# Nanobody edits against an Oceanobacillus LXG domain-containing protein

A helical glutamate, met by an arginine, a tyrosine and an isoleucine of the starting nanobody, sat at the centre of this site on an LXG domain-containing protein from Oceanobacillus. All structures and binding effects here are a prediction model's presumably reasonable estimates, and none was measured.

Target sequence: MPLSDNYKATDLALVMQEYERLFSATEKVFQMADTAQFELQGNAILEINGALENLSILNRKKKDADAVKPINEDIRRHMF

Starting nanobody: QVQLQESGGGLVQAGSSLRLACAATGSTVSRYSIGWYRQAPGKQRGMVAIIYRMGYTLYADSVKGRFTISRDNAKNTVYLQMNSLKPEDTATYYCHANRIGVGFDPGGNIEYWGQGTQVTVSS

Here is the predicted structure of the unmutated complex.
């Protein structure tokens, strides 16, 4: 599915920042496994969760915008 | 650690096509978001196109429909296909690789720039 189905077009740069954050955090998770150094595993979980929370907020903005668009279009057409 | 080498620039007439290549050594291009930026004399360096690690592409409005960024992982190279070139496309084109840091890792943001390749479009 296109990203614009789930996110506003004007937010896609912000969405990509969160995707890049997920990639970087996931690379560090695999590095922990490769080196058997797990001291920061909790921090990695929080980082991934933070990125997902931000994506959820950006998705909510899209859903809210979609709910308003049809009403605004109808009002504009009927005012003239 | 990562080295980026641009190629494919040159002097061409308006309406022509060029393909820029950004070849990477020291790491794989798929580990980075890769972009093309350009700078004309007297202007600030500006984004032209980006291909993100997940494959999504973003373009500056001035080049949409004319330029296409692509990634060839087998050749470890990112391309910028430039069609319908205009004199205002004249600039030095730079390849840029970026990977953001995460707060629990002291490595910080990592980015690399190429040395640039000149594109000159005559009318």

Residues are numbered sequentially along each chain, not by an antibody scheme. The glutamate was the target's Glu20. From CDR2, the binder's Arg53 formed a salt bridge with it, while Tyr52, Met54 and Tyr56 gathered around the target's Met16. CDR3 lay across the target's Ser24 and Lys28 and reached Asn43 and Glu47 on another helix.

## Val102Tyr

Val102Tyr in CDR3 left predicted affinity about the same. Valine had rested against the target's Ser24, Ala25 and Glu47, whereas tyrosine lay against Ser24 and Lys28 and hydrogen-bonded to Gln31. The pose shifted, giving CDR3 new backbone hydrogen bonds to the target's Lys28 but costing the binder's Arg53 several polar links, including its salt bridge to Glu20. Gains and losses may have cancelled, and the starting design remained the running best.

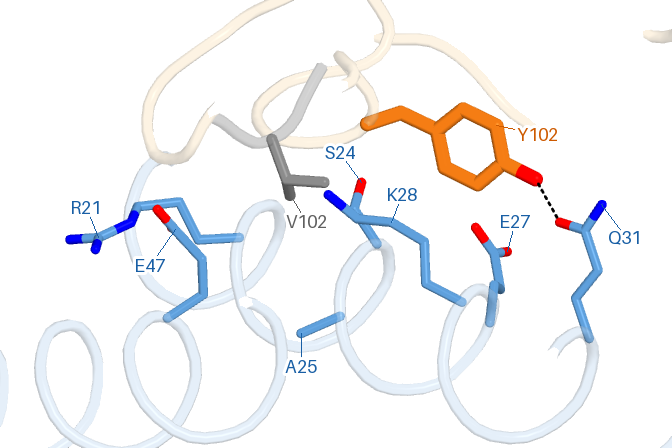
Val102Tyr, with the old side chain in gray, the new one in orange and target residues including Ser24, Lys28, Gln31 and Glu47 in blue. In every panel, a dashed line is a polar contact in that particular model; only those that persist from model to model count as bonds in the text.

## Arg99Phe

Predicted affinity was higher with Arg99Phe in CDR3, and this mutant became the running best. It exchanged a salt bridge to the target's Glu27 for only light contact with Ser24 and Glu27. Further along the loop, the binder's Ile100 reached the target's Gln17 and Gly103 gained a backbone hydrogen bond to Glu47, although some packing was lost elsewhere. The benefit may have come from how the loop settled more than from the ring's own contacts.

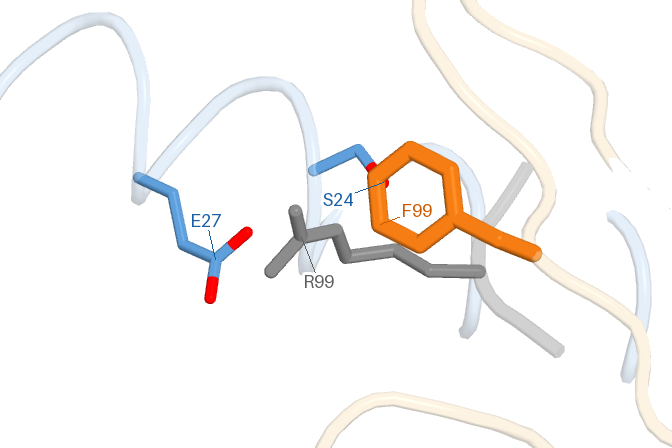
Arg99Phe beside the target's Ser24 and Glu27.

## Ser33Ala and Gly103Pro

Together, Ser33Ala in CDR1 and Gly103Pro in CDR3 gave higher predicted affinity, and both were carried forward. Alanine, like serine, only grazed the target's Glu20. Proline packed against the target's Glu47, replacing glycine's backbone hydrogen bond. Its ring restricts the backbone and may have steadied the loop, but neither edit was tested alone.

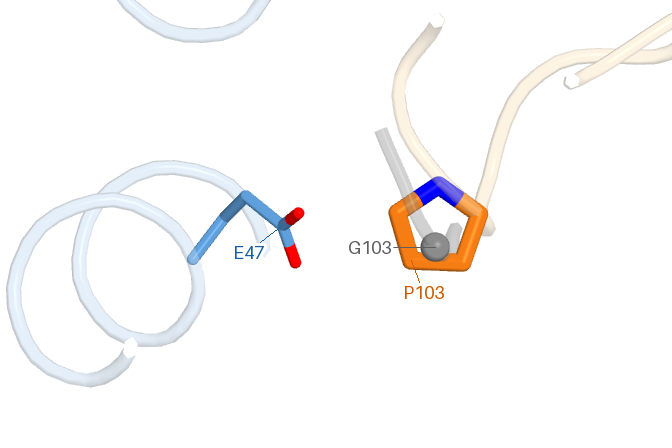
Gly103Pro next to the target's Glu47.

## Gly101Arg

The CDR3 mutant Gly101Arg had far lower predicted affinity and was dropped. Glycine had made slight contact with the target's Ser24, and with arginine the nanobody could not be placed reliably. A long, charged side chain may be hard to accommodate so near the target helix.

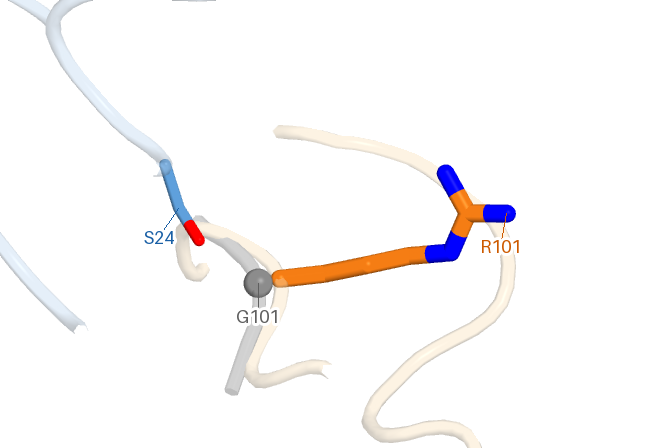
Gly101Arg near the target's Ser24.

## Tyr52Asn and Asp105Lys

Combining Tyr52Asn in CDR2 with Asp105Lys in CDR3 lowered predicted affinity sharply, so the running best stood. Tyrosine had covered the target's Met16 and Glu20, and aspartate had formed a salt bridge with its Lys28. No dependable binding pose emerged. Losing the aromatic surface, putting a positive charge opposite a lysine, or both could have been responsible.

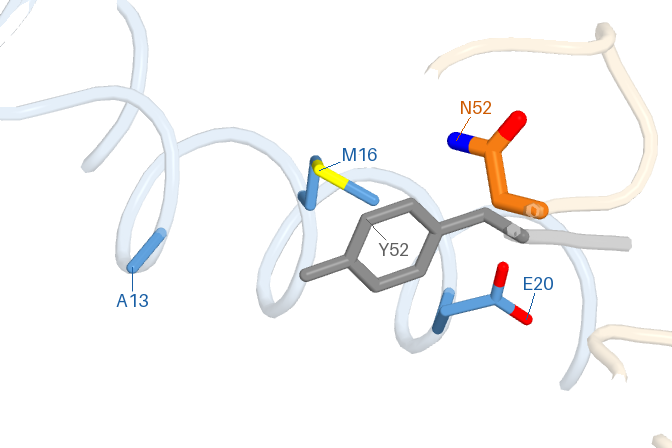
Tyr52Asn with the target's Ala13, Met16 and Glu20.

## Leu58Tyr

With Leu58Tyr in CDR2, predicted affinity was lower, and leucine stayed. It had packed against the target's Leu12 and Ala13, while tyrosine found no consistent contact. A ring tipped with a polar hydroxyl may suit this nonpolar edge of the site poorly.

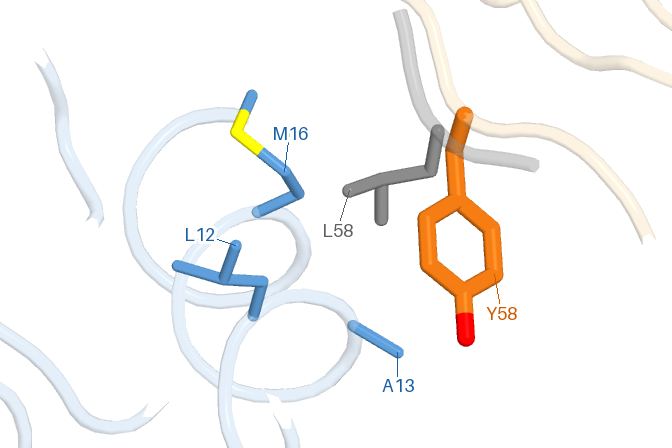
Leu58Tyr alongside the target's Leu12, Ala13 and Met16.

## Arg31Leu and Arg53His

The mutant carrying Arg31Leu in CDR1 and Arg53His in CDR2 came out far lower in predicted affinity and was set aside. The binder's Arg31 had only brushed the target's Glu27. Arg53 had held the target's Glu20 through a salt bridge and hydrogen bonds, packed against Phe23 and hydrogen-bonded to Ser24. Histidine is shorter and mostly neutral, which could explain why no credible pose remained, though the CDR1 edit may have contributed.

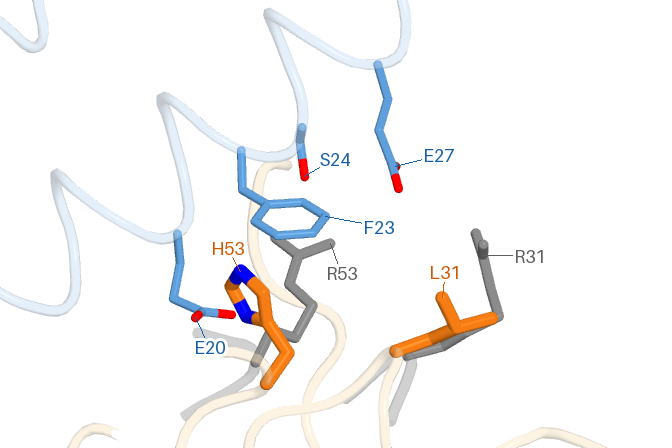
Arg53His and Arg31Leu laid onto the earlier design's pose, with the target's Glu20, Phe23, Ser24 and Glu27.

## Phe99Asp

Phe99Asp in CDR3 lowered predicted affinity and was not kept. Phenylalanine had lightly touched the target's Ser24. Aspartate made no lasting contact, and the binder's neighbouring Ile100 lost its packing on the target's Gln17. A negative charge may be unwelcome near the target's Glu27.

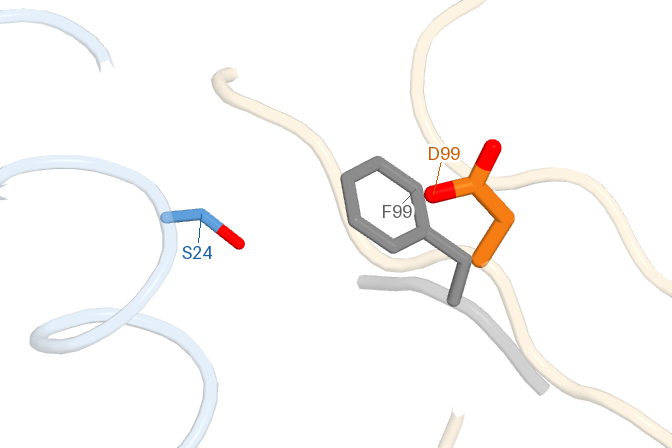
Phe99Asp beside the target's Ser24.

## Arg53Ser and Phe104Arg

Predicted affinity fell far below the running best when Arg53Ser in CDR2 was paired with Phe104Arg in CDR3, and neither was retained. The model found no trustworthy pose. Serine is probably too short to reproduce arginine's network around the target's Glu20. The other edit put a charge where a ring had lain against the target's Lys28, Leu40, Asn43 and Ala44, so either could have done the damage.

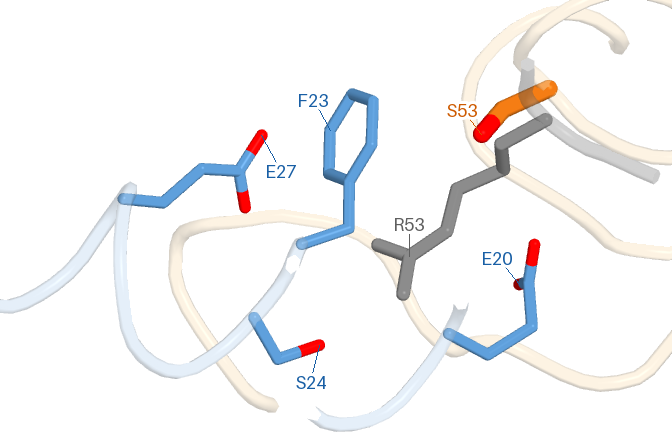
Arg53Ser placed on the earlier design's pose, among the target's Glu20, Phe23, Ser24 and Glu27.

## Leu58Ile and Phe99Tyr

Leu58Ile in CDR2 and Phe99Tyr in CDR3 yielded lower predicted affinity, leaving the running best unchanged. Isoleucine, which branches closer to the backbone, did not maintain leucine's packing on the target's Leu12 and Ala13. Tyrosine added a hydrogen bond to the target's Glu27, and the binder's Val102 regained contact with Glu47. The lost packing may have outweighed these gains, but the two edits cannot be separated.

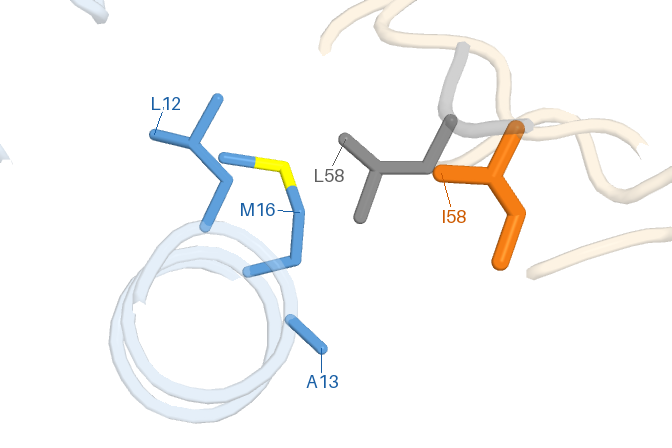
Leu58Ile with the target's Leu12, Ala13 and Met16.

## Tyr52Trp and Phe104Tyr

For Tyr52Trp in CDR2 with Phe104Tyr in CDR3, predicted affinity was much lower, and the pair was discarded. Tryptophan kept the contacts with the target's Met16 and Glu20 and added Gln17. The new tyrosine stayed against the target's Asn43 and Ala44 but lost Lys28 and Leu40. These modest changes do not readily explain so large a drop.

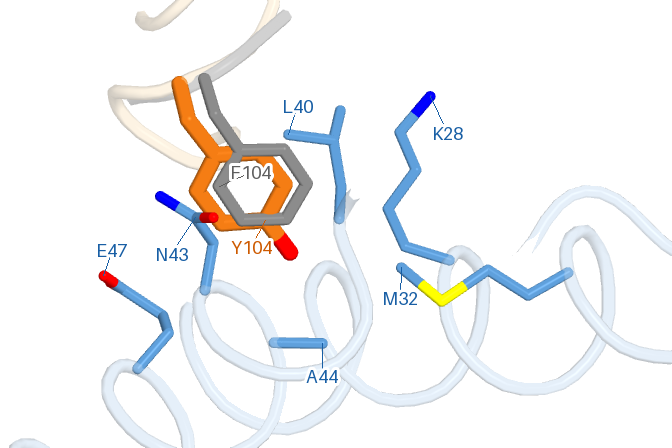
Phe104Tyr among target residues including Lys28, Leu40, Asn43 and Ala44.

## Gly101Val and Val102Gly

Gly101Val and Val102Gly, which swapped two neighbours in CDR3, gave far higher predicted affinity, and the mutant became the running best. The old Val102 had packed against the target's Ser24, Ala25 and Lys28, whereas glycine there made a backbone hydrogen bond to Glu47. The new Val101 only skimmed the target's Arg21, Ser24, Lys28 and Glu47.

Contacts also changed further away. The binder's Met54, Tyr56 and Phe99 gained packing on the target's Leu3, Leu12 and Ser24 respectively, while the binder's Leu58, Ile100 and Pro103 each lost some. Moving the flexible glycine may have let the loop, and with it the nanobody, seat differently. The credit belongs to the pair.

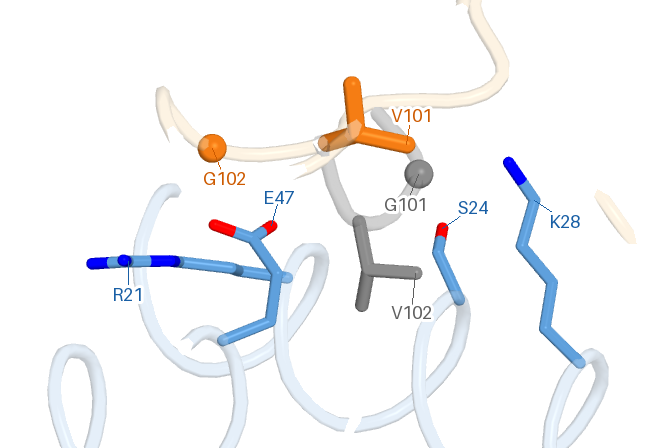
Gly101Val and Val102Gly, with the old binder laid onto the new pose, near the target's Arg21, Ser24, Lys28 and Glu47.

## Leu58Phe and Phe104Asn

Predicted affinity was essentially unchanged by Leu58Phe in CDR2 plus Phe104Asn in CDR3, so they were not adopted. Leucine by now only grazed the target's Ala13, while phenylalanine packed against Leu12, Ala13 and Met16. Asparagine preserved the backbone hydrogen bonds to the target's Asn43 and Glu47 and the packing on Leu46 and Glu47, and added a hydrogen bond to Arg21. In this loop arrangement, position 104 may act largely through its backbone, or the two edits may have offset each other.

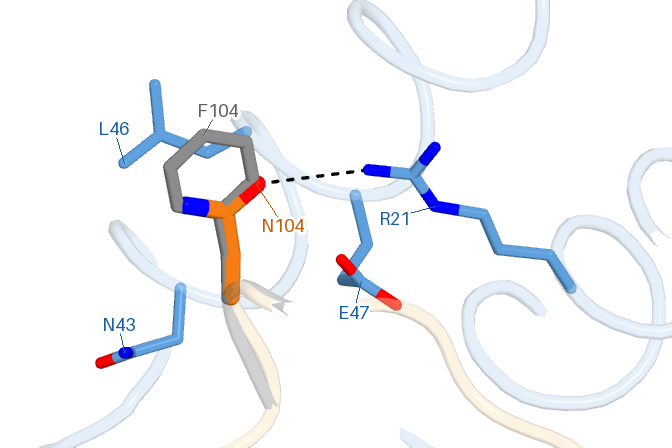
Phe104Asn with the target's Arg21, Asn43, Leu46 and Glu47.

## Tyr52Arg and Arg53Tyr

Swapping two CDR2 neighbours through Tyr52Arg and Arg53Tyr made predicted affinity far lower, and the running best was retained. The original tyrosine had lain over the target's Met16 and Glu20, and the arginine had paired with Glu20. The mutant had no reliable pose despite offering the same two side chains, which suggests that their exact placement mattered.

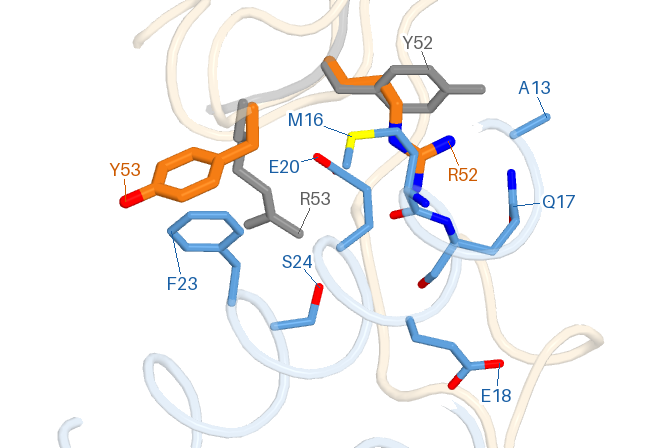
Tyr52Arg and Arg53Tyr overlaid on the earlier design's pose, with target residues including Met16, Glu20, Phe23 and Ser24.

## Ile100Pro

The Ile100Pro mutant in CDR3 had lower predicted affinity and went no further. Proline kept both the packing on the target's Glu20 and the backbone hydrogen bond to Ser24, so the contacts do not account for the loss.

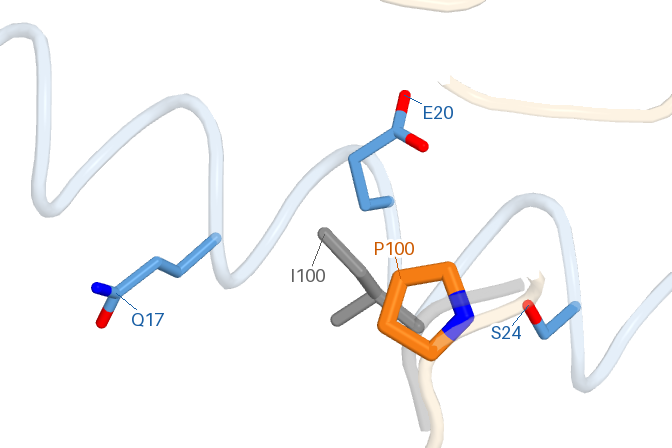
Ile100Pro beside the target's Gln17, Glu20 and Ser24.

## Pro103Tyr

Pro103Tyr in CDR3 brought much lower predicted affinity, and proline stayed. It had touched the target's Arg21 and Glu47 only lightly, while tyrosine packed on Arg21 and made a backbone hydrogen bond to Glu47. However, the binder's Asp105 and Pro106 lost their packing on the target's Glu47 and Asn43 respectively. Proline may have served mainly to position the residues after it.

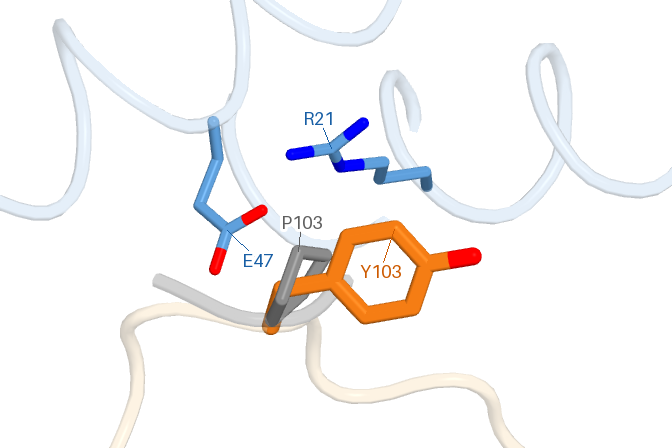
Pro103Tyr with the target's Arg21 and Glu47.

## Gly102Pro

Predicted affinity dropped steeply with Gly102Pro in CDR3, and the edit was rejected. Glycine's backbone had hydrogen-bonded to the target's Glu47, and the mutant could not be placed with confidence. Proline lacks an amide hydrogen and allows few backbone angles, either of which could have disrupted this arrangement.

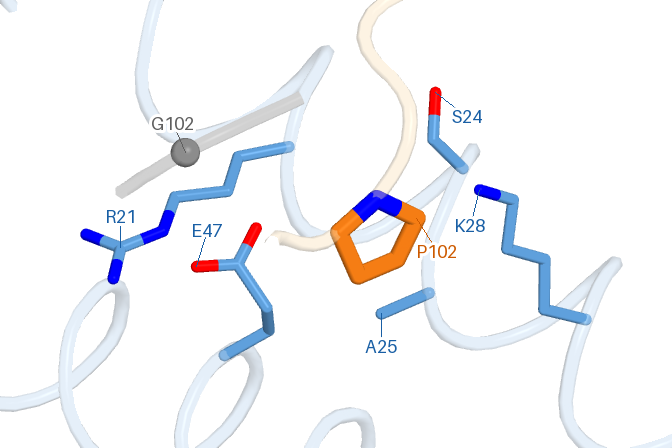
Gly102Pro laid onto the earlier design's pose, near target residues including Ser24, Lys28 and Glu47.

## Tyr52Asn and Arg53Thr

With Tyr52Asn and Arg53Thr in CDR2, predicted affinity was far lower, and neither edit was carried forward. No convincing pose was found. Two short, neutral side chains probably could not replace the ring on the target's Met16 and the charge paired with its Glu20.

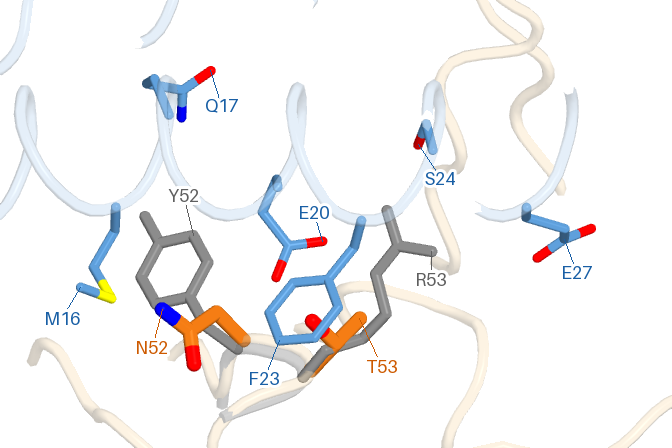
Tyr52Asn and Arg53Thr set on the earlier design's pose, with target residues including Met16, Glu20, Phe23 and Ser24.

## Ser33Ala, Arg99Phe, Gly101Val, Val102Gly and Gly103Pro together

The overall best design carried these five edits. Its predicted affinity was far higher than that of the starting nanobody, and its interface was modelled with confidence.

Final nanobody: QVQLQESGGGLVQAGSSLRLACAATGSTVSRYAIGWYRQAPGKQRGMVAIIYRMGYTLYADSVKGRFTISRDNAKNTVYLQMNSLKPEDTATYYCHANFIVGPFDPGGNIEYWGQGTQVTVSS

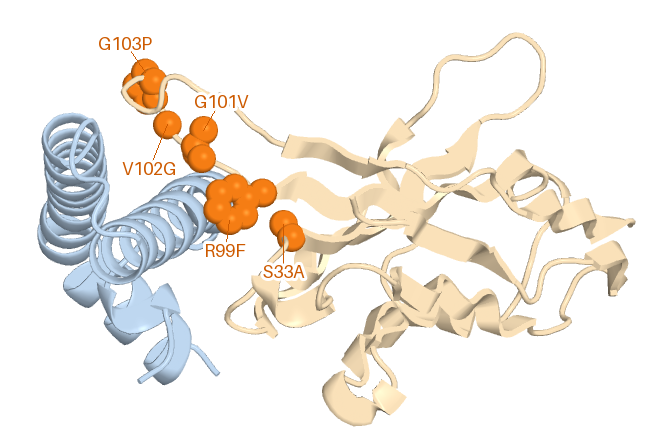
The whole final complex, with the target in pale blue, the binder in pale orange and side chains that differ from the start as orange spheres.

## What this target wants from a binder

The predictions favored a CDR2 anchored on the target's Glu20, with the binder's Arg53 supplying charge and hydrogen bonds and Tyr52 an aromatic face. Every mutant that altered either fared far worse, though each carried two edits. Beside them, the binder's Met54 and Tyr56, never edited, covered the target's hydrophobic patch of Leu3, Leu12, Met16, Tyr19 and Phe23. At binder position 58, leucine was preferred to tyrosine, and phenylalanine was tolerated in a pair.

In CDR3, the predictions favored phenylalanine over either charged residue tried at 99, isoleucine over proline at 100, and valine, glycine and proline at 101 to 103. In that loop, the backbone of Ile100, Gly102 and Phe104 made hydrogen bonds to the target's Ser24, Glu47 and Asn43. Position 104 accepted asparagine alongside Leu58Phe, while earlier pairs containing arginine or tyrosine there did badly. The binder's Arg31 and Asp105 completed the interface with salt bridges to the target's Glu27 and Lys28.

The single edits most strongly disfavored were arginine at binder position 101, proline at 102 and tyrosine at 103. Added contacts often failed to raise predicted affinity, and the results suggest that a CDR3 shaped to present its backbone to the helices, with the CDR2 anchor intact, mattered more.